# Shaping a nanobody against a DUF7166 domain

A tryptophan lies among glutamates on a strand of the target, a DUF7166 domain-containing protein. The binder was a 126-residue nanobody with three binding loops, CDR1 to CDR3. None of its versions was made or assayed, so structures and outcomes alike are computed.

Target sequence: MEQEQKDVIQDIYTTLGTTVGDKATEYEHHFKEGHNEWTETVNREEHLQAMIEWAIQQIENNFDGVK

Starting nanobody: QVQLVESGGGSVQAGGSLRLSCAASGNISSILLMGWFRQAPGKEREGVAALRTRSGKTYYADSVKGRFTVSLDNAKNTVYLQMNSLKPEDTALYYCAASRWYNADLFYEGGRVNYWGQGTQVTVSA

The predicted pose of the binder on its target:
Amino acid sequence: MEQEQKDVIQDIYTTLGTTVGDKATEYEHHFKEGHNEWTETVNREEHLQAMIEWAIQQIENNFDGVK
Amino acid sequence: QVQLVESGGGSVQAGGSLRLSCAASGNISSILLMGWFRQAPGKEREGVAALRTRSGKTYYADSVKGRFTVSLDNAKNTVYLQMNSLKPEDTALYYCAASRWYNADLFYEGGRVNYWGQGTQVTVSA
Repeated sequence: MEQEQKDVIQDIYTTLGTTVGDKATEYEHHFKEGHNEWTETVNREEHLQAMIEWAIQQIENNFDGVK
Repeated sequence: QVQLVESGGGSVQAGGSLRLSCAASGNISSILLMGWFRQAPGKEREGVAALRTRSGKTYYADSVKGRFTVSLDNAKNTVYLQMNSLKPEDTALYYCAASRWYNADLFYEGGRVNYWGQGTQVTVSA
């Protein structure tokens, strides 16, 4: 396994671990569309969904043959 | 499975209005994003408008801001696209789309779309 792939796995591991432990009722998520930037307040269900999706995206972006 | 059925397309003169409807049925409780895309002949499909099904937050392409409004009727499980001040460049096949994914940026680019409708034609004459 290449060092860059190990770094991605470490980032996923650390980020998901932080997500498990960061128990709140509201979270701020940052968004950007063209020149517009804004935040949305989300509940924990939405936050967990977004973090899981982020992890999937890191795997897809950095590992060949993962759908 | 989710089925999306568009209606409301047609022909209109520039400056006119149309309202598109997209009725959703099936296992729709997991749908987090719904929206509209369009494809003109010889062009790539592009995102037009989208909304988050739970919060109602809406997103628009720069080219349609102020003219188009996307909305959701939860009782009917129907998403609408109100198109005002139509221009010939709005002529396209319009598709309803739905996603179980949260990431609106990818959805808007056509990524993570789980369900597509068959499309409804909008033609705007000069």

Numbering runs sequentially along each chain. Each mutant was made from the running best, and residues belong to the binder unless assigned to the target.

## 1. Leu32Tyr and Lys57Arg

Leu32 (CDR1) and Lys57 (CDR2) had no assignable contacts, because the starting design could not be placed reliably. With both substitutions adopted, the target was predicted to be held more tightly, making this the running best. Tyr32 lay against target Gln49 and Arg57 against target Trp38, plausibly because their flat groups suit an amide and an indole ring.

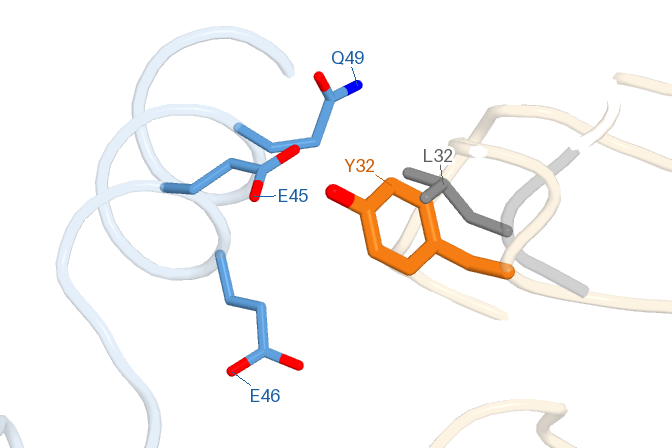
Leu32Tyr near target Glu45, Glu46 and Gln49, with the old side chain gray, the new one orange and target residues blue. Only one of the repeated predictions is pictured each time, with dashes for its possible hydrogen bonds; the text goes by what most predictions agree on, which may be fewer bonds.

## 2. Tyr59Asn and Tyr102Leu

Tyr59 (CDR2) had no lasting contact. Tyr102 (CDR3) touched target Phe31 and Glu46, with a backbone hydrogen bond to target Glu53. When both were replaced, predicted binding strengthened greatly, giving a new running best. Leu102 preserved those contacts, while Asn59 hydrogen-bonded to target Glu33 and Asn36, probably fitting that polar patch better than a ring. Arg52 shifted from target Phe31 to Trp38.

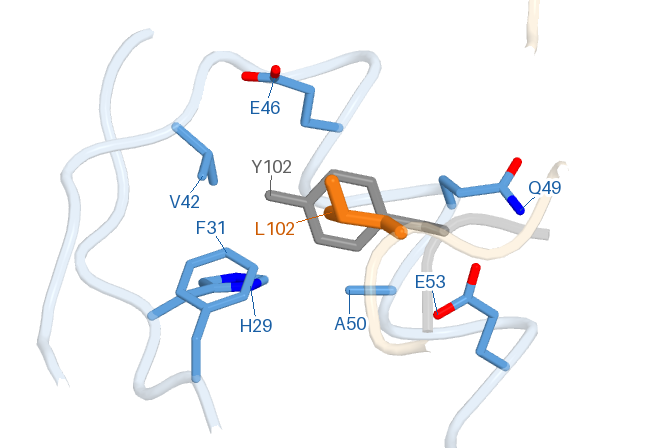
Tyr102Leu among target Phe31, Glu46 and Glu53.

## 3. Tyr32Ile and Leu106Met

Tyr32 rested on target Gln49; Leu106 (CDR3) had no regular partner. Put simply, the modelled mutant stuck much less tightly. Neither new residue engaged the target, and Arg54 and Arg100 lost their bonds to target Glu45 and Gln49, respectively. The tyrosine may have steadied neighboring loops.

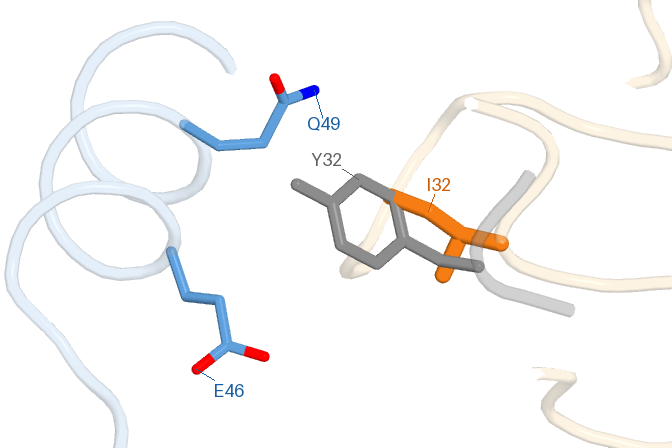
Tyr32Ile beside target Glu46 and Gln49.

## 4. Tyr32Glu and Asn59Tyr

Tyr32 met target Gln49, and Asn59 bonded to target Glu33 and Asn36. Predicted affinity fell far below the running best. Glu32 made no stable contact, perhaps repelled by nearby target glutamates. Tyr59 touched target Glu33 but lacked the asparagine's hydrogen bonds.

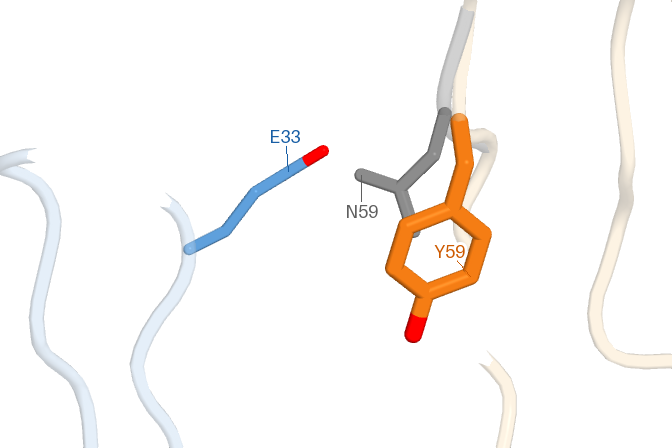
Asn59Tyr at target Glu33, with the old binder superimposed on the new pose.

## 5. Arg100Ser and Leu102Arg

In CDR3, the Arg100 backbone bonded to target Gln49, and Leu102 contacted target Phe31 and Glu46. For computed binding, this pair was harmful. Ser100 kept the backbone bond, and Arg102 added a salt bridge to target Glu46 and a hydrogen bond to target His29, though Asn59 no longer leaned on target Glu33. The cost of partly burying a charge may have outweighed the gains.

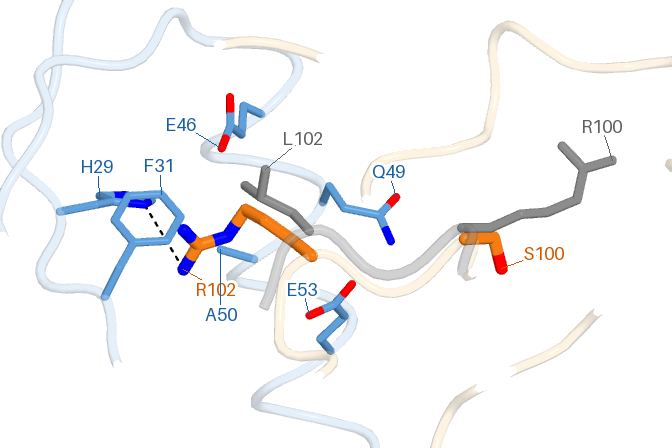
Leu102Arg and Arg100Ser with target His29, Phe31, Glu46 and Gln49.

## 6. Arg52Lys and Leu102Phe

Arg52 (CDR2) formed a salt bridge with target Glu33 and lay against target Trp38; Leu102 touched target Phe31 and Glu46. With these substitutions, the predicted hold was weaker. Lys52 paired with target Glu40 instead, Phe102 exchanged target Phe31 for Val42 and Ala50, and Asn59 lost its bond to target Asn36. Preserving charge or hydrophobicity apparently did not preserve fit.

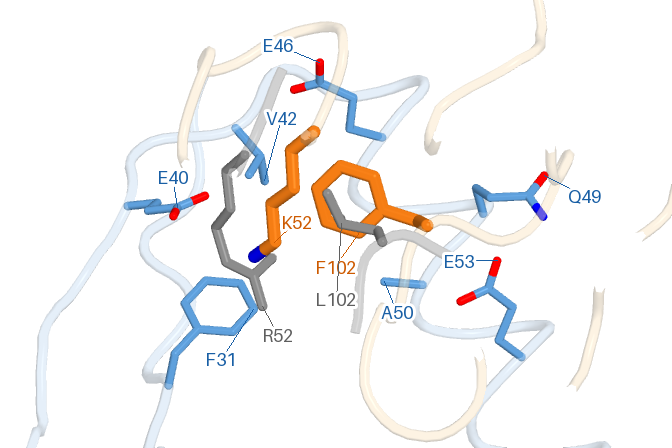
Leu102Phe and Arg52Lys near target Phe31, Glu40, Val42 and Ala50.

## 7. Leu33Phe and Arg52Ala

Leu33 (CDR1) only grazed target Glu33, the salt-bridge partner of Arg52. When both changed, modelled binding weakened sharply. Phe33 reached target Glu33, but Ala52 engaged nothing, and Tyr32 left target Gln49. A nonpolar ring was probably poor compensation for a positive charge beside a carboxylate.

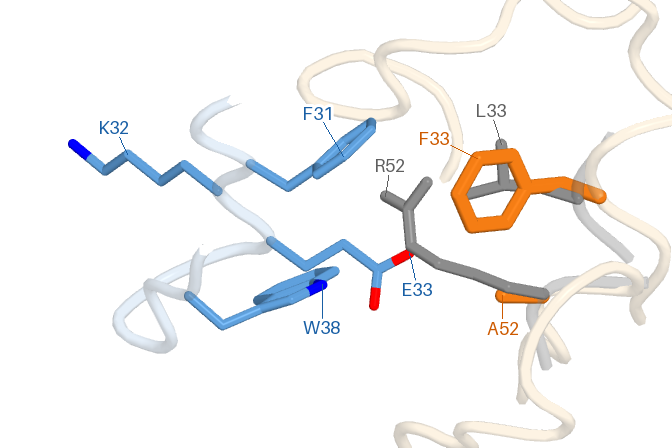
Arg52Ala and Leu33Phe near target Glu33 and Trp38.

## 8. Tyr32Ile and Arg57Ser

Tyr32 and Arg57 rested on target Gln49 and Trp38, respectively. In short, the mutant was expected to stick far less tightly. Both replacements lost contact, presumably for lack of reach, and Arg54 again parted from target Glu45.

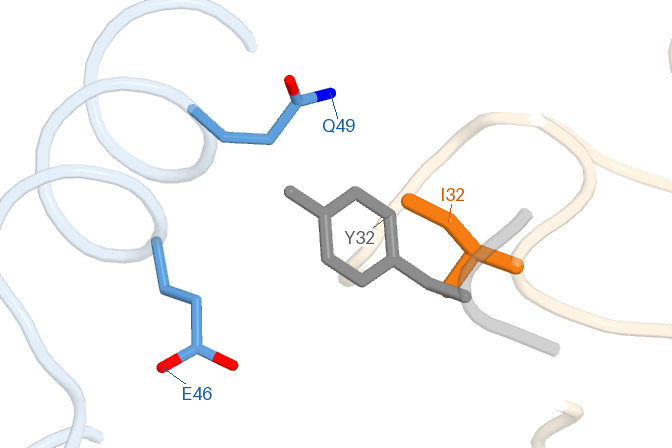
Tyr32Ile alongside target Glu46 and Gln49.

## 9. Asn59Tyr and Asp105Ser

Asn59 bonded to target Glu33 and Asn36. Asp105 (CDR3) touched target Glu33 and hydrogen-bonded to the backbone of target Gly34. Computed affinity decreased greatly relative to the running best. Ser105 lost the backbone bond. Tyr59 bonded to target Glu33 but not Asn36, and its ring met target Trp38, possibly displacing Arg52, which lost that contact.

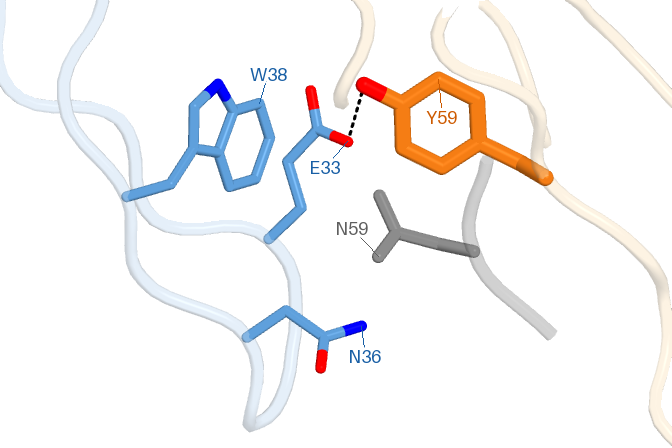
Asn59Tyr among target Glu33, Asn36 and Trp38.

## 10. Leu33Asn and Trp101Phe

Leu33 brushed target Glu33, while Trp101 (CDR3) covered target Glu53 and Ile56. For predicted binding, the pair was very harmful. Asn33 found no partner, and Phe101 retained only target Glu53. The larger indole may be needed to reach the hydrophobic isoleucine, although Leu33 could also have supported the binder's own structure.

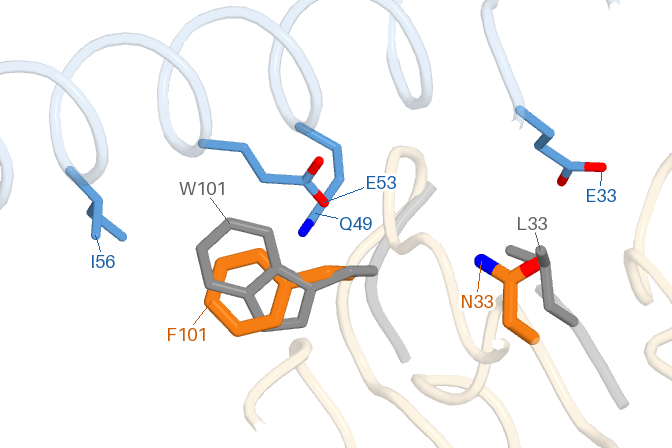
Trp101Phe and Leu33Asn with target Glu33, Glu53 and Ile56.

## 11. Tyr32Trp and Ala50Gly

Tyr32 contacted target Gln49, and Ala50 (CDR2) skimmed target Glu33. Once both were substituted, the target was predicted to be held more weakly. Trp32 spread over target Glu45, Glu46 and Gln49, but Arg54 lost its salt bridge to target Glu46, and Gly50 made no lasting contact. The bigger ring may have crowded Arg54, or glycine may have loosened CDR2.

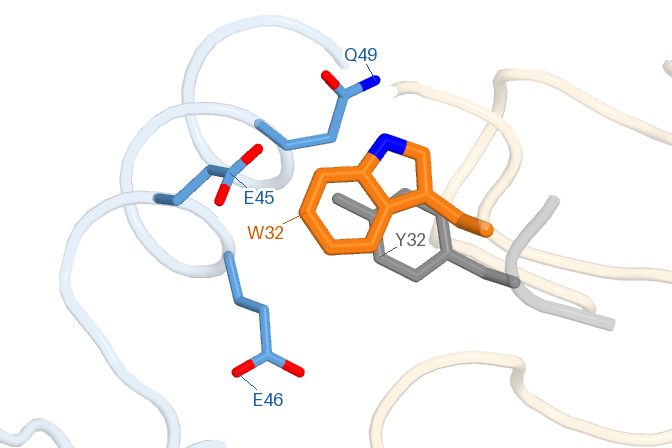
Tyr32Trp against target Glu45, Glu46 and Gln49.

## 12. Arg52Phe and Asn59Ala

Both old residues bonded to target Glu33, with Arg52 also touching target Trp38 and Asn59 bonding to target Asn36. When they were replaced, expected binding weakened drastically. No reliable binding position emerged, plausibly because neither new side chain could donate a hydrogen bond.

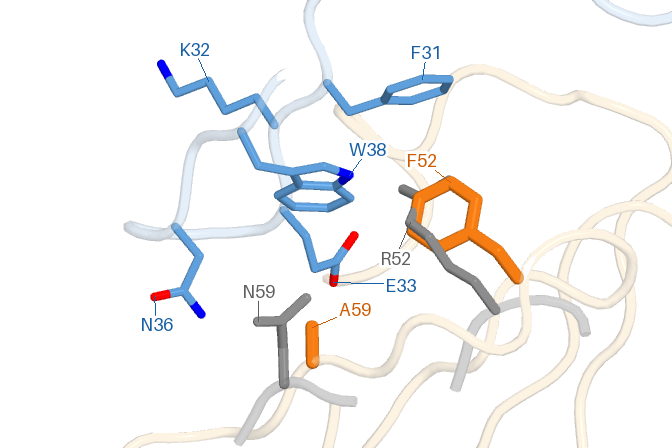
Arg52Phe and Asn59Ala near target Glu33, Asn36 and Trp38.

## 13. Asn103Phe and Asp105Ser

Asn103 (CDR3) bonded to target Glu53 through side chain and backbone, and Asp105 to the backbone of target Gly34. Simply put, the modelled mutant stuck less tightly. Phe103 kept its backbone bond and touched target His29, Phe31 and Ala50, but both side-chain hydrogen bonds disappeared. Extra nonpolar contact seemingly could not replace them.

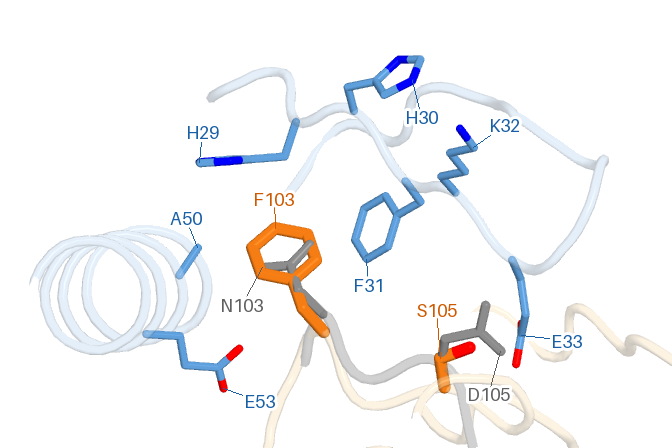
Asn103Phe and Asp105Ser among target Phe31, Glu33, Ala50 and Glu53.

## 14. Arg57Ser and Phe107Trp

Arg57 lay against target Trp38, and Phe107 (CDR3) lightly touched target Glu33. Predicted affinity decreased relative to the running best. Ser57 merely grazed target Glu40, Trp107 had no stable partner, and Asn59 lost its bond to target Asn36. Shortening Arg57 may have left CDR2 less firmly seated.

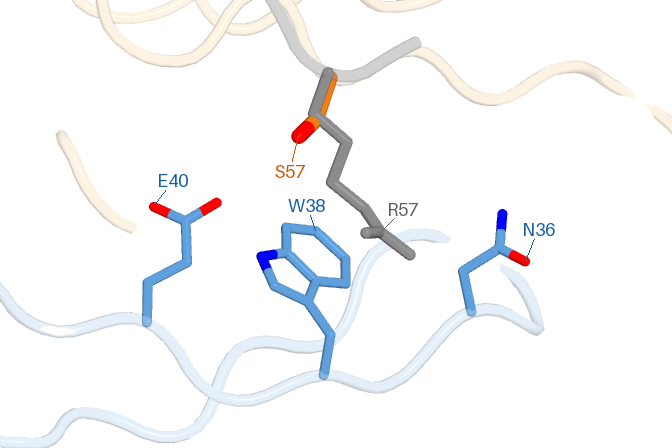
Arg57Ser near target Asn36, Trp38 and Glu40.

## 15. Ser55Phe and Arg57Leu

Ser55 (CDR2) had slight contact with target Glu40, and Arg57 rested on target Trp38. For computed binding, these substitutions were severely harmful. The mutant could not be placed with confidence, so contacts offered no explanation; hydrophobic groups probably suited this acidic surface poorly.

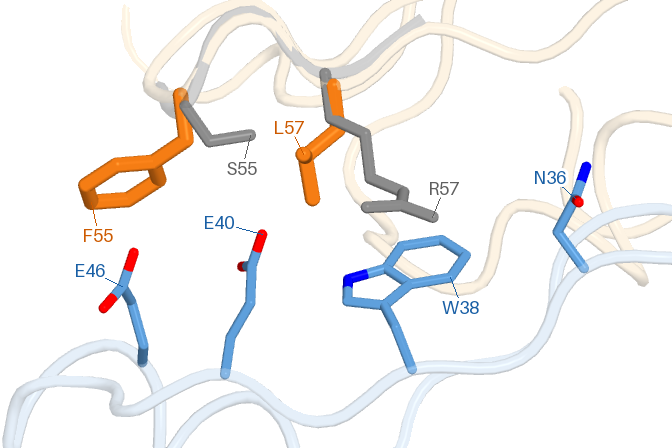
Ser55Phe and Arg57Leu near target Trp38 and Glu40, with the mutant superimposed on the earlier design's pose.

## 16. Ser55Asn and Arg100Thr

Ser55 brushed target Glu40, and the Arg100 backbone bonded to target Gln49. With both substitutions adopted, the predicted hold was tighter, and this became the running best. Thr100 kept the backbone bond, and Asn55 hydrogen-bonded to target Glu40. Arg54 traded target Glu45 for Glu40 and the Thr41 backbone. This richer polar network may explain the gain, though neither substitution was tried alone.

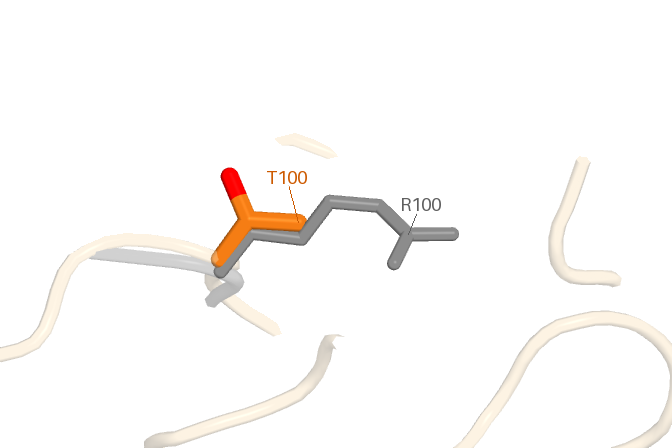
Arg100Thr, with no target residue close enough to be drawn.

## The final design

Mutant 16 was the overall best, carrying Leu32Tyr, Ser55Asn, Lys57Arg, Tyr59Asn, Arg100Thr and Tyr102Leu. It had a confidently modelled interface and far stronger predicted binding than the start.

Final sequence: QVQLVESGGGSVQAGGSLRLSCAASGNISSIYLMGWFRQAPGKEREGVAALRTRNGRTNYADSVKGRFTVSLDNAKNTVYLQMNSLKPEDTALYYCAASTWLNADLFYEGGRVNYWGQGTQVTVSA

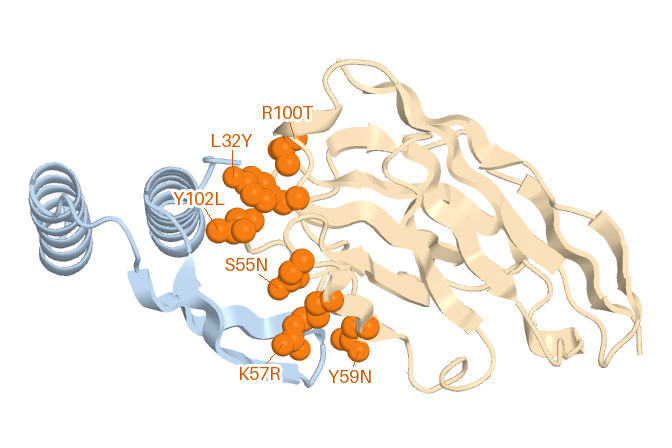
The final complex, with the target pale blue, the binder pale orange and side chains that differ from the start as orange spheres.

## What the target wants

Because substitutions came in pairs, individual preferences remain inferences. Along the target's strands, the predictions favored positive charges and compact hydrogen-bonding groups: Arg52 and Arg57 against target Trp38, paired with target Glu33 and Glu40, respectively; Arg54 between target Glu40 and Glu46; Asn55 at target Glu40; Asn59 at target Glu33 and Asn36; and Asp105 at the target Gly34 backbone.

Along the target's helix, they favored Tyr32 on target Gln49, Trp101 reaching target Ile56, a medium-sized aliphatic Leu102 between target Phe31 and Glu46, and Asn103 bonding to target Glu53. Position 100 bonded through its backbone, and Arg112 met target Gln57 and Glu60.

The predictions argued against removing the arginines at 52 and 57, placing hydrophobic groups at 55 or 59, shrinking Trp101, or making position 32 aliphatic or acidic. Bulkier residues at 32, 102 and 103 touched more of the target, yet those mutants had weaker predicted binding.